# Designing a nanobody against a Hyphomicrobiales toxin

The target is a Hyphomicrobiales toxin, or possibly one domain of it: MLVNITGDSLSLHGFEWDELKRSVNVQKHGIDFTDAIRVFEDDRAISVRTYSGSDSVRWVTVGLVDGRLVAVIHAQRNDRTRIISARAARNEEHKVYGPP

The starting nanobody, numbered sequentially along its chain, is: QVQLQESGGGLVQPGGSLRLSCAASGSSLSIYNVGWYRQVPGKERELVATILRGGRKLFADSARGRFTISRGNAKNTVYLQMNNLKPEDTAVYYCWSLRSGPNPTETWGQGTQVTVSS

Co-folded model of the target and the binder:
């Protein structure tokens, strides 16, 4: 089991990700998935469904991590939450989240 | 578990108005994204309007400027006011809610028919 550092009781089985994608995400966006999952500790975090064509449902969860607003793209895989990517929030996502 | 029940659908002439209500029970809507989707037979459900947990409102392009969405604090209810209705607005309208988080949970009402016809 990867990491369940949130103390969050929403999932008993925690999180998963592709390790190559984790490395690429750090290189591209400066955000490690092990830090990104703390977005779910933000009681004000907001999840919205993202367009994926006809494929499986993906979500964007926008919330604060260490005082920065981040957007985490994720999907449910069996009993785990798969982290797909993580990046700084865009202007429209700042508007969705609202003032801190 | 939140449960959702729509009401207020019906037959209306083009250019008319209709107000849909969605009463929630089992949980407070204050911790949910809430809103309305619609579906024409043979097509996928499409977003109409939503109030996000933080209070921000989002509208589909087809609804912008004609529809408003609001939340009644005391009644745990979400409203969709539809003005200047067009035949293209004919659909089953579903109340929808989403609990945000690592495993977001959607809940749907049973739907209410809106028919815009002369």
């Amino acid at each position: 089991m990867l990491v369940n550092i949130t103390g969050d009781s929403l999932s008993l089985h925690g999180f998963e990700w592709d390790e190559l994608k984790r490395s690429v995400n750090v290189q591209k966006h400066g955000i490690d998935f092990t830090d990104a999952i703390r977005v779910f500790e933000d009681d004000r975090a907001i999840s919205v469904r993202t367009y994926s064509g006809s494929d499986s449902v993906r979500w964007v969860t926008v919330g604060l991590v260490d005082g920065r607003l981040v957007a985490v793209i994720h999907a449910q895989r069996n009993d785990r939450t798969r982290i797909i990517s993580a990046r700084a929030a865009r202007n429209e996502e700042h508007k969705v989240y609202g003032p801190p | 578990q939140v449960q959702l029940q729509e009401s207020g659908g019906g037959l209306v002439q083009p250019g008319g108005s209709l107000r849909l209500s969605c009463a929630a029970s089992g949980s407070s809507l204050s911790i949910y994204n809430v809103g309305w989707y619609r579906q024409v037979p043979g097509k996928e459900r499409e977003l109409v309007a939503t109030i996000l947990r933080g209070g921000r409102k989002l509208f589909a392009d087809s609804a912008r400027g004609r529809f408003t969405i609001s939340r009644g604090n005391a009644k745990n209810t979400v409203y969709l006011q539809m003005n200047n209705l067009k035949p293209e607005d004919t659909a089953v309208y579903y109340c929808w809610s989403l609990r945000s988080g690592p495993n977001p949970t959607e809940t749907w009402g049973q739907g209410t028919q809106v028919t815009v016809s002369s």

All structures and binding effects here are computer predictions, not measurements.

## CDR3 and the target's Ser47 strand

Q: The binder's Gly101, in CDR3, hydrogen-bonds through its backbone to the target's Ser47. What happens with phenylalanine in place of Gly101?

A: The design ranks lower than the starting sequence, which serves as the template, or best design so far. No reliable binding arrangement emerges. This close approach to the target may leave no room for a side chain.

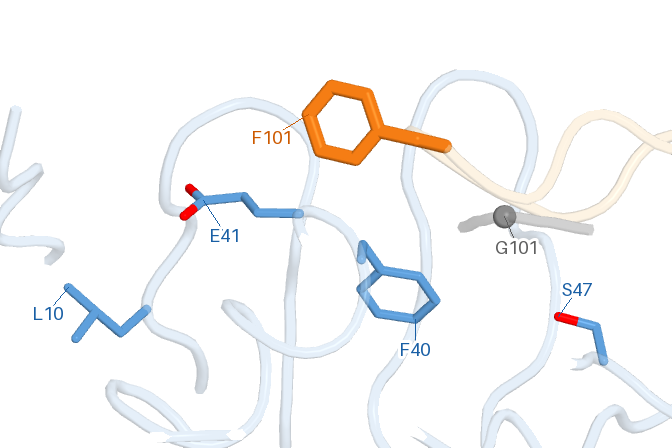
Phenylalanine in place of Gly101 near Phe40 and Ser47, with the old residue gray, the new one orange and target residues blue. These views use one predicted model apiece and draw its polar contacts as dashes; the text follows the consensus of the predictions, so the two can differ.

Q: In CDR3, Ser100 touches the target's Ile46 and Ser47 and hydrogen-bonds to the Ser47 backbone, while Glu106 forms a salt bridge with the target's Arg49 and rests on Trp59. What about asparagine in place of Ser100 together with methionine in place of Glu106?

A: The modelled interaction gets weaker, and the binder's placement is uncertain. Methionine cannot form a salt bridge, and asparagine may not reproduce serine's hydrogen bond, but the two effects cannot be separated.

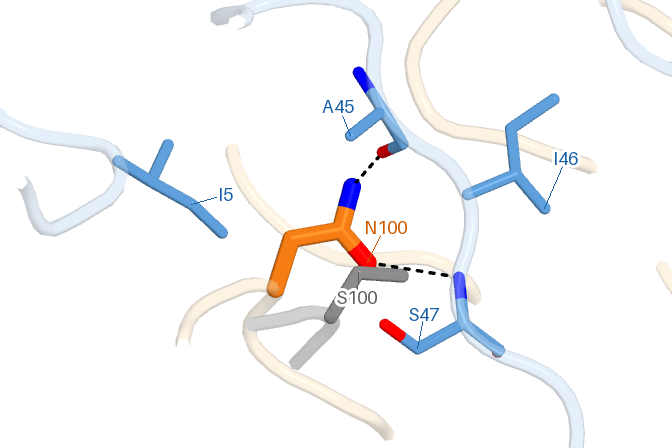
Asparagine in place of Ser100, with the target's Ala45, Ile46 and Ser47.

Q: How does tyrosine fare in place of Gly101, the backbone partner of the target's Ser47?

A: It ranks below the template, with no dependable pose. Tyrosine's hydroxyl offers a hydrogen bond, but that probably cannot help where a side chain is itself the obstacle.

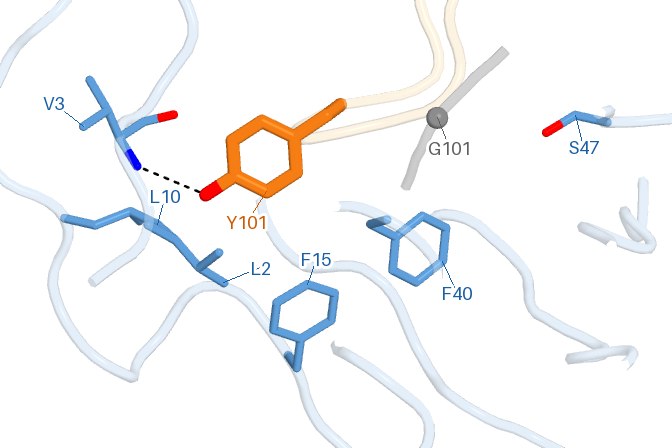
Tyrosine in place of Gly101, with the target's Leu10, Phe15, Phe40 and Ser47.

Q: What does valine in place of Gly101 do beside the target's Ser47?

A: The modelled interaction weakens, and the contacts cannot be read with confidence. Valine is smaller than the aromatics, yet it may still crowd the target or restrict a bend that glycine makes easily.

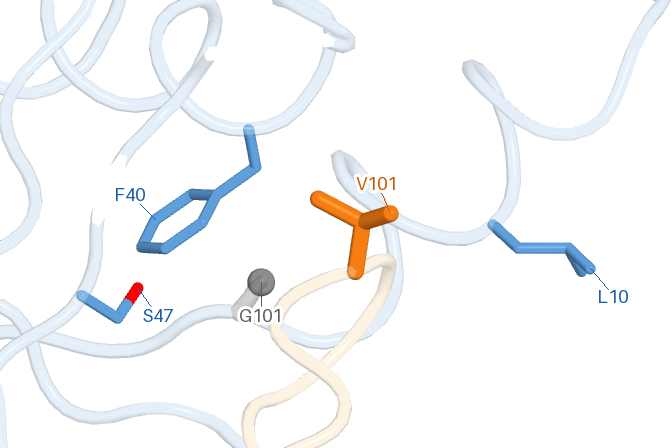
Valine in place of Gly101, with the target's Leu10, Phe40 and Ser47.

Q: And a polar amide next to the target's Ser47, with asparagine in place of Gly101?

A: This design also ranks lower and has no settled position on the toxin. Polar and nonpolar replacements both lose, which suggests that shape matters more than polarity here.

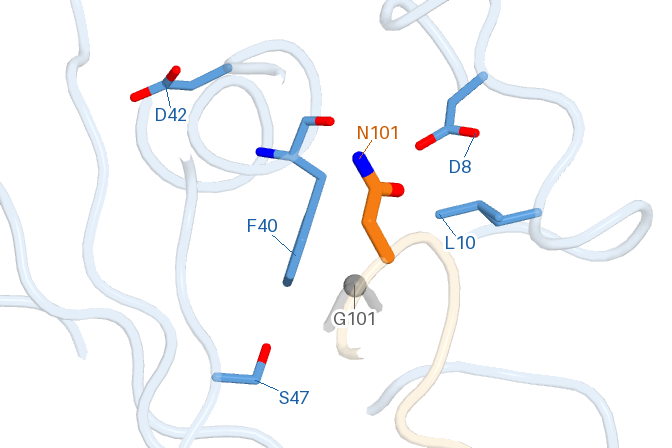
Asparagine in place of Gly101, laid onto the earlier design's pose, with the target's Phe40, Asp42 and Ser47.

Q: Leu98, in CDR3, lies against the target's Ser47 and Trp59. What comes of tyrosine in place of Leu98?

A: The modelled interaction is weaker, and no convincing complex is predicted. Aromatic rings often pair well with tryptophan, but tyrosine may be too long for this space.

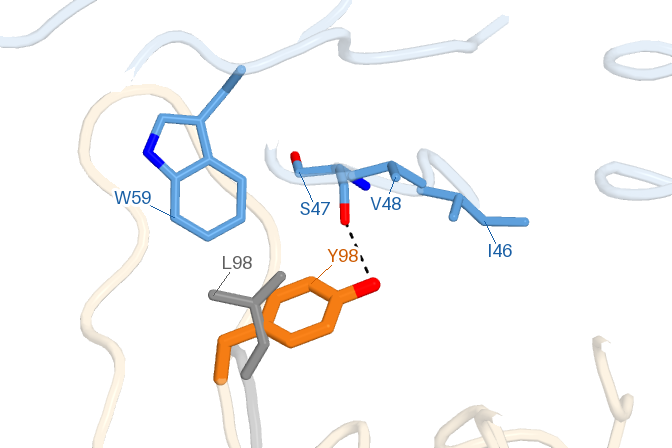
Tyrosine in place of Leu98, with the target's Ser47, Val48 and Trp59.

Q: Serine is small and polar. How does serine in place of Gly101 compare at the backbone contact with the target's Ser47?

A: It ranks lower, and the docking is unresolved. Even a short side chain appears to disturb this stretch of the loop.

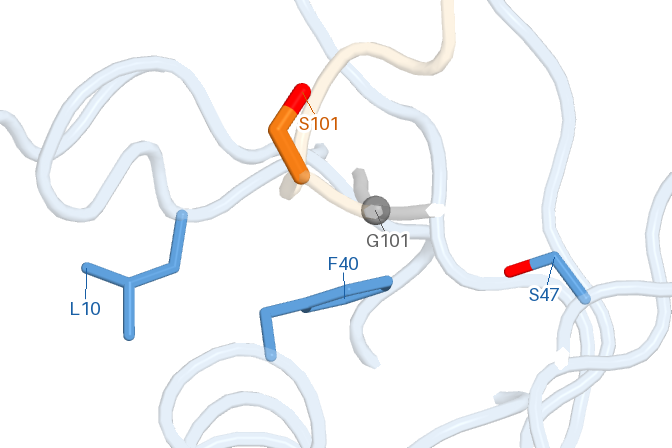
Serine in place of Gly101, with the target's Leu10, Phe40 and Ser47.

## Contacts from CDR2 and CDR3

Q: Arg56, in CDR2, only grazes the target's Lys95 and Val96, and Asn103, in CDR3, touches the target's Gln76. What follows from glutamate in place of Arg56 plus glycine in place of Asn103?

A: The pair ranks below the template and leaves the binding mode in doubt. Glutamate might complement the target's lysine, but no benefit shows. Glycine gives up the side chain that meets Gln76 and may loosen the loop. Either mutation could be responsible.

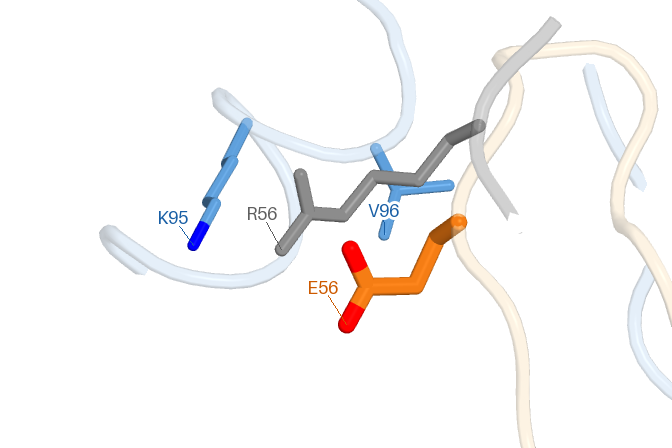
Glutamate in place of Arg56, with the target's Lys95 and Val96.

Q: Ser100 sits against the target's Ile46 and hydrogen-bonds to the Ser47 backbone. What is the effect of alanine in place of Ser100?

A: The modelled interaction gets weaker, with no trustworthy pose. Alanine is essentially serine without its hydroxyl, so the missing hydrogen bond is the likely cause.

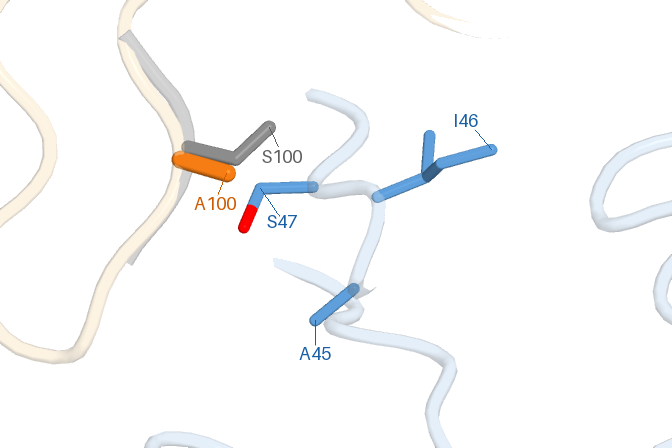
Alanine in place of Ser100, with the target's Ala45, Ile46 and Ser47.

Q: Alanine in place of Gly101 adds a single methyl group near the target's Ser47. Where does that rank?

A: It ranks lower, again without a well-defined complex. The position seems to need glycine itself, either for tight clearance or for backbone angles that other residues adopt poorly.

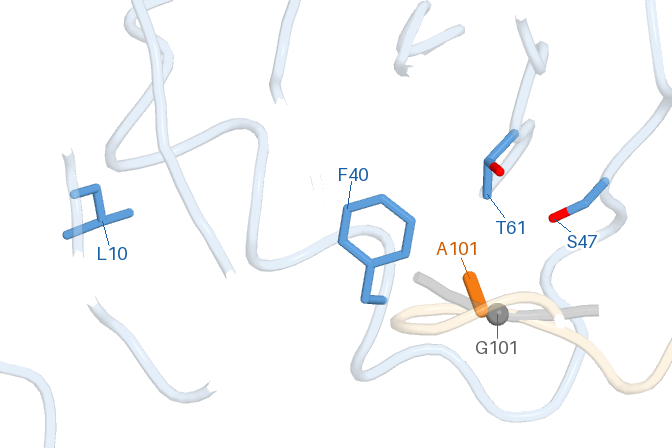
Alanine in place of Gly101, with the target's Phe40, Ser47 and Thr61.

Q: Gly54, in CDR2, makes only faint contact with the target's Ile46. What happens with asparagine in place of Gly54?

A: The modelled interaction gets stronger, and this design becomes the template. Asn54 settles against Ile46 and hydrogen-bonds to the backbone of the target's helical Val96 and Tyr97. The binder's Arg53 and Arg56 also gain hydrogen bonds, to the backbone of the target's Ala45 and Lys95 respectively. This glycine apparently has room beside it, and an amide that reaches exposed backbone probably steadies the whole loop.

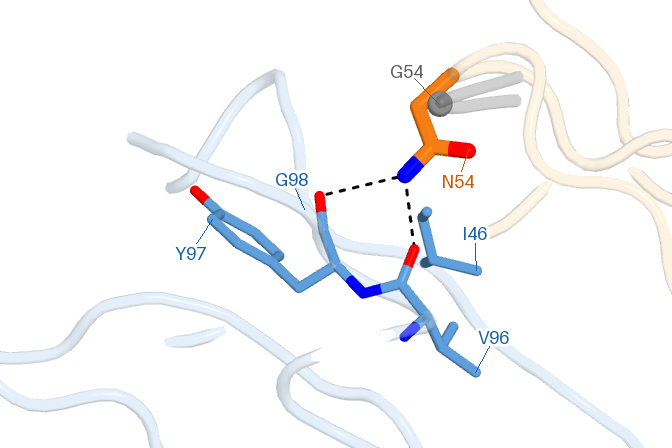
Asparagine in place of Gly54, with the target's Ile46, Val96 and Tyr97.

## The CDR3 tip and its flanks

Q: Pro102 nestles against the target's Phe15, Phe40 and Thr81, and its backbone hydrogen-bonds to His74 and Thr81. How does leucine in place of Pro102 fare?

A: It ranks far below the template, and the prediction cannot place the binder reliably. Leucine is hydrophobic too, but it may overfill the pocket, and it lacks the ring that constrains proline's backbone.

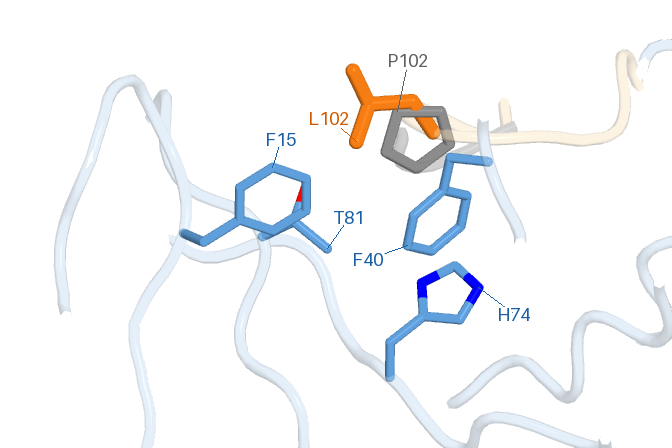
Leucine in place of Pro102, with the target's Phe15, Phe40, His74 and Thr81.

Q: With Asn54 now in the template, what does asparagine in place of Gly101 do at the backbone contact with the target's Ser47?

A: The modelled interaction becomes much weaker, and no clear pose is found. The added CDR2 contacts apparently cannot offset a disturbance in CDR3.

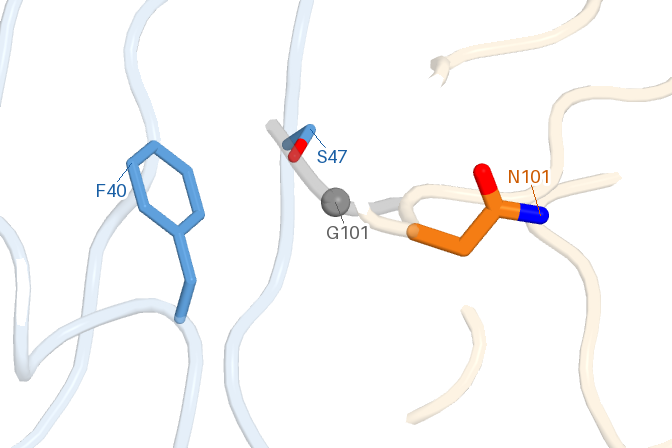
Asparagine in place of Gly101, laid onto the earlier design's pose, with the target's Phe40 and Ser47.

Q: What about valine in place of Pro102, in the pocket formed by the target's Phe15, Phe40 and Thr81?

A: The design ranks lower, though by less than with leucine. Valine keeps the packing against those residues but loses the backbone hydrogen bonds to the target's His74 and Thr81. A compact side chain seems to fit, while proline probably also aligns the backbone for bonding.

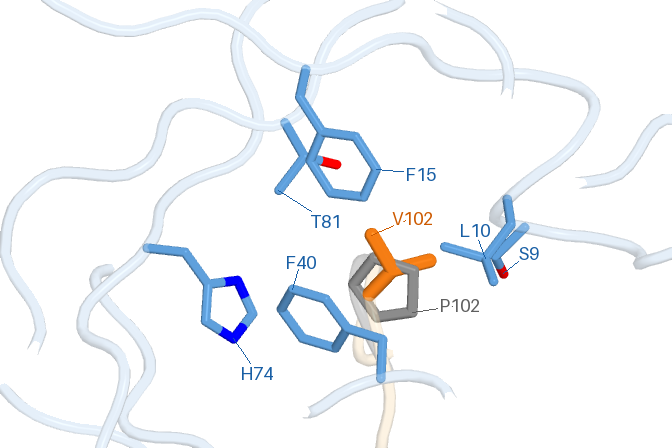
Valine in place of Pro102, with the target's Phe15, Phe40, His74 and Thr81.

Q: In this template, Leu98 touches the target's Trp59, and Asn103 touches its Gln76. What results from histidine in place of Leu98 together with phenylalanine in place of Asn103?

A: The design ranks higher, and both mutations join Asn54 in the template. His98 contacts the target's Ser47 as well as Trp59, and Phe103 spreads across Gln76, Asp79 and Arg80. The binder's Trp96 gains packing against the target's Arg49 and Trp59, although Pro102 loses its hydrogen bond to His74. Histidine's shorter ring may fit where tyrosine's does not, and phenylalanine covers more surface than asparagine. Neither is tested alone, so the gain belongs to the pair.

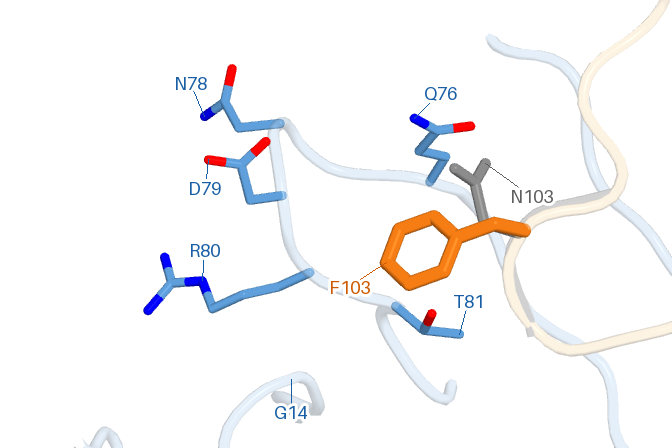
Phenylalanine in place of Asn103, with the target's Gln76, Asp79 and Arg80.

Q: Ser100 still touches the target's Ile46 and bonds to the Ser47 backbone. How does valine in place of Ser100 compare?

A: The modelled interaction weakens sharply, and the binder has no secure placement. A hydrophobic group might seem suited to Ile46, but valine, like alanine, lacks the hydroxyl, and its branching may add crowding.

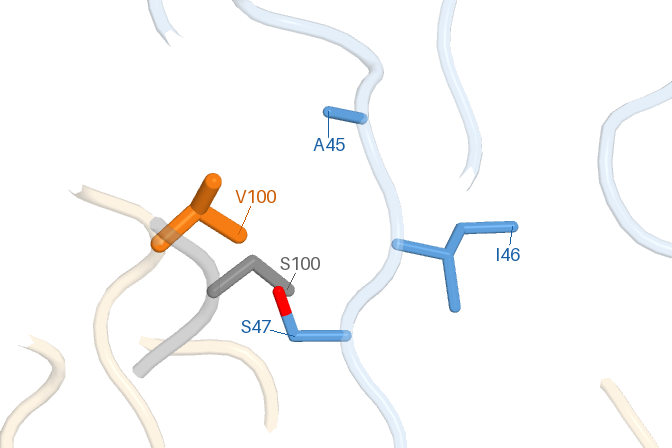
Valine in place of Ser100, with the target's Ala45, Ile46 and Ser47.

## Around the target's Ile46, Arg49 and Val96

Q: Leu52, in CDR2, now rests on the target's Ile46. What happens with methionine in place of Leu52?

A: The design ranks far lower and yields no credible pose. The contacts do not explain so large a drop from a conservative mutation, though leucine's branched shape may matter.

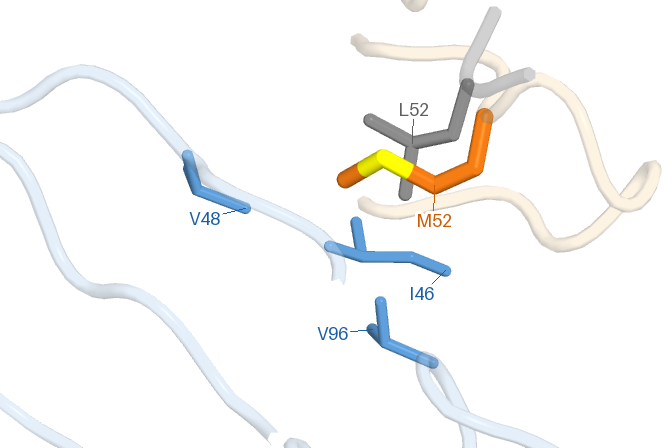
Methionine in place of Leu52, with the target's Ile46, Val48 and Val96.

Q: Glu106 lies against the target's Arg49 and Trp59 and forms a salt bridge with Arg49. What does leucine in place of Glu106 bring?

A: It brings a much weaker modelled interaction and an uncertain binding geometry. Leucine could pack on tryptophan but cannot pair with arginine's charge. Losing the salt bridge is the likely reason, consistent with the earlier design containing Met106.

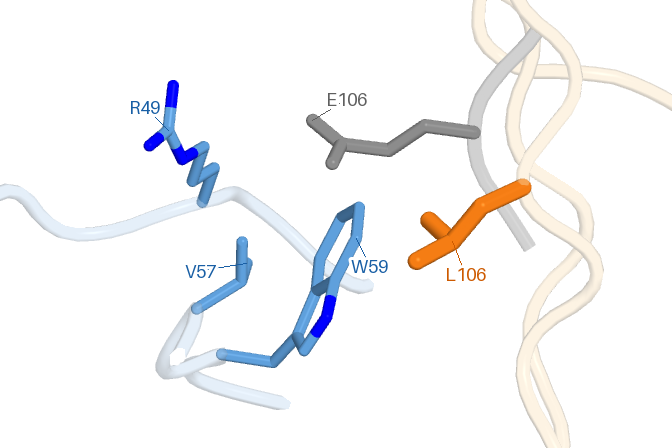
Leucine in place of Glu106, with the target's Arg49, Val57 and Trp59.

Q: Arg56 now hydrogen-bonds to the backbone of the target's Lys95 and touches Val96. How does tyrosine in place of Arg56 fare?

A: It ranks higher, and the mutation is kept. Tyr56 gives up the hydrogen bond and lies against both Lys95 and Val96. Its ring probably suits valine and the hydrocarbon part of lysine, and it removes a positive charge near another positive charge.

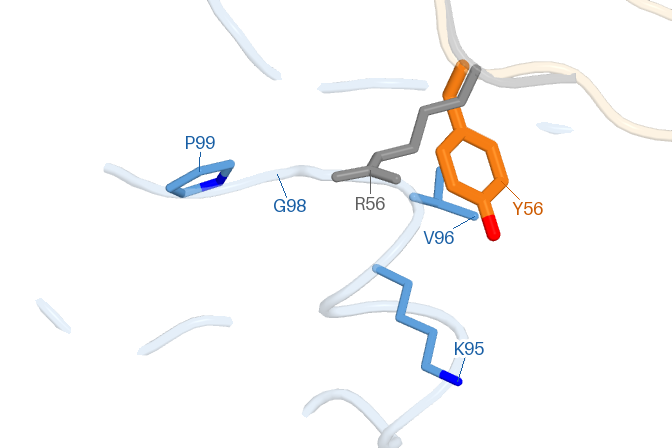
Tyrosine in place of Arg56, with the target's Lys95, Val96 and Pro99.

## The assembled interface

The best design carries Asn54, Tyr56, His98 and Phe103. It ranks far above the starting nanobody, although its predicted interface is only moderately confident.

Its sequence is: QVQLQESGGGLVQPGGSLRLSCAASGSSLSIYNVGWYRQVPGKERELVATILRNGYKLFADSARGRFTISRGNAKNTVYLQMNNLKPEDTAVYYCWSHRSGPFPTETWGQGTQVTVSS

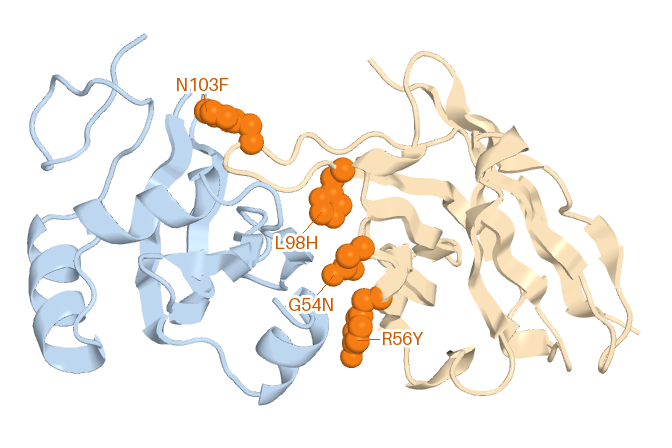
The whole final complex, with the target pale blue, the binder pale orange and side chains that differ from the start as orange spheres.

## What this target wants from a binder

The predictions favor a closely fitted CDR3 along the target's Ser47 strand. Binder position 100 does best with serine, whose hydroxyl reaches the target's backbone, and position 101 with glycine. Proline at 102 suits the pocket formed by the target's Phe15, Phe40 and Thr81.

On the flanks, they favor glutamate at 106 opposite the target's Arg49, with the binder's Trp96 and Pro104 against the target's Trp59. Histidine at 98, also on Trp59, and phenylalanine at 103, over the target's Gln76 and Asp79, are supported as a pair. The binder's Asn33 and framework Tyr37 add hydrogen bonds to the target's Ser47 and Arg49 respectively, though neither is varied.

In CDR2, the predictions favor leucine at 52 against the target's Ile46, an amide at 54 to bond with the backbone of Val96 and Tyr97, and tyrosine at 56 against Lys95 and Val96. The binder's Arg53 anchors this loop to the backbone of the target's Asp43 and Ala45.

They argue against any side chain at 101, removing the hydroxyl at 100, replacing proline at 102 with leucine or valine, and trading the charge at 106 for a hydrophobic group. Tyrosine at 98 and methionine at 52 are also disfavored. The predicted gains come from extending contacts around the CDR3 tip and in CDR2 while leaving Ser100, Gly101 and Pro102 intact.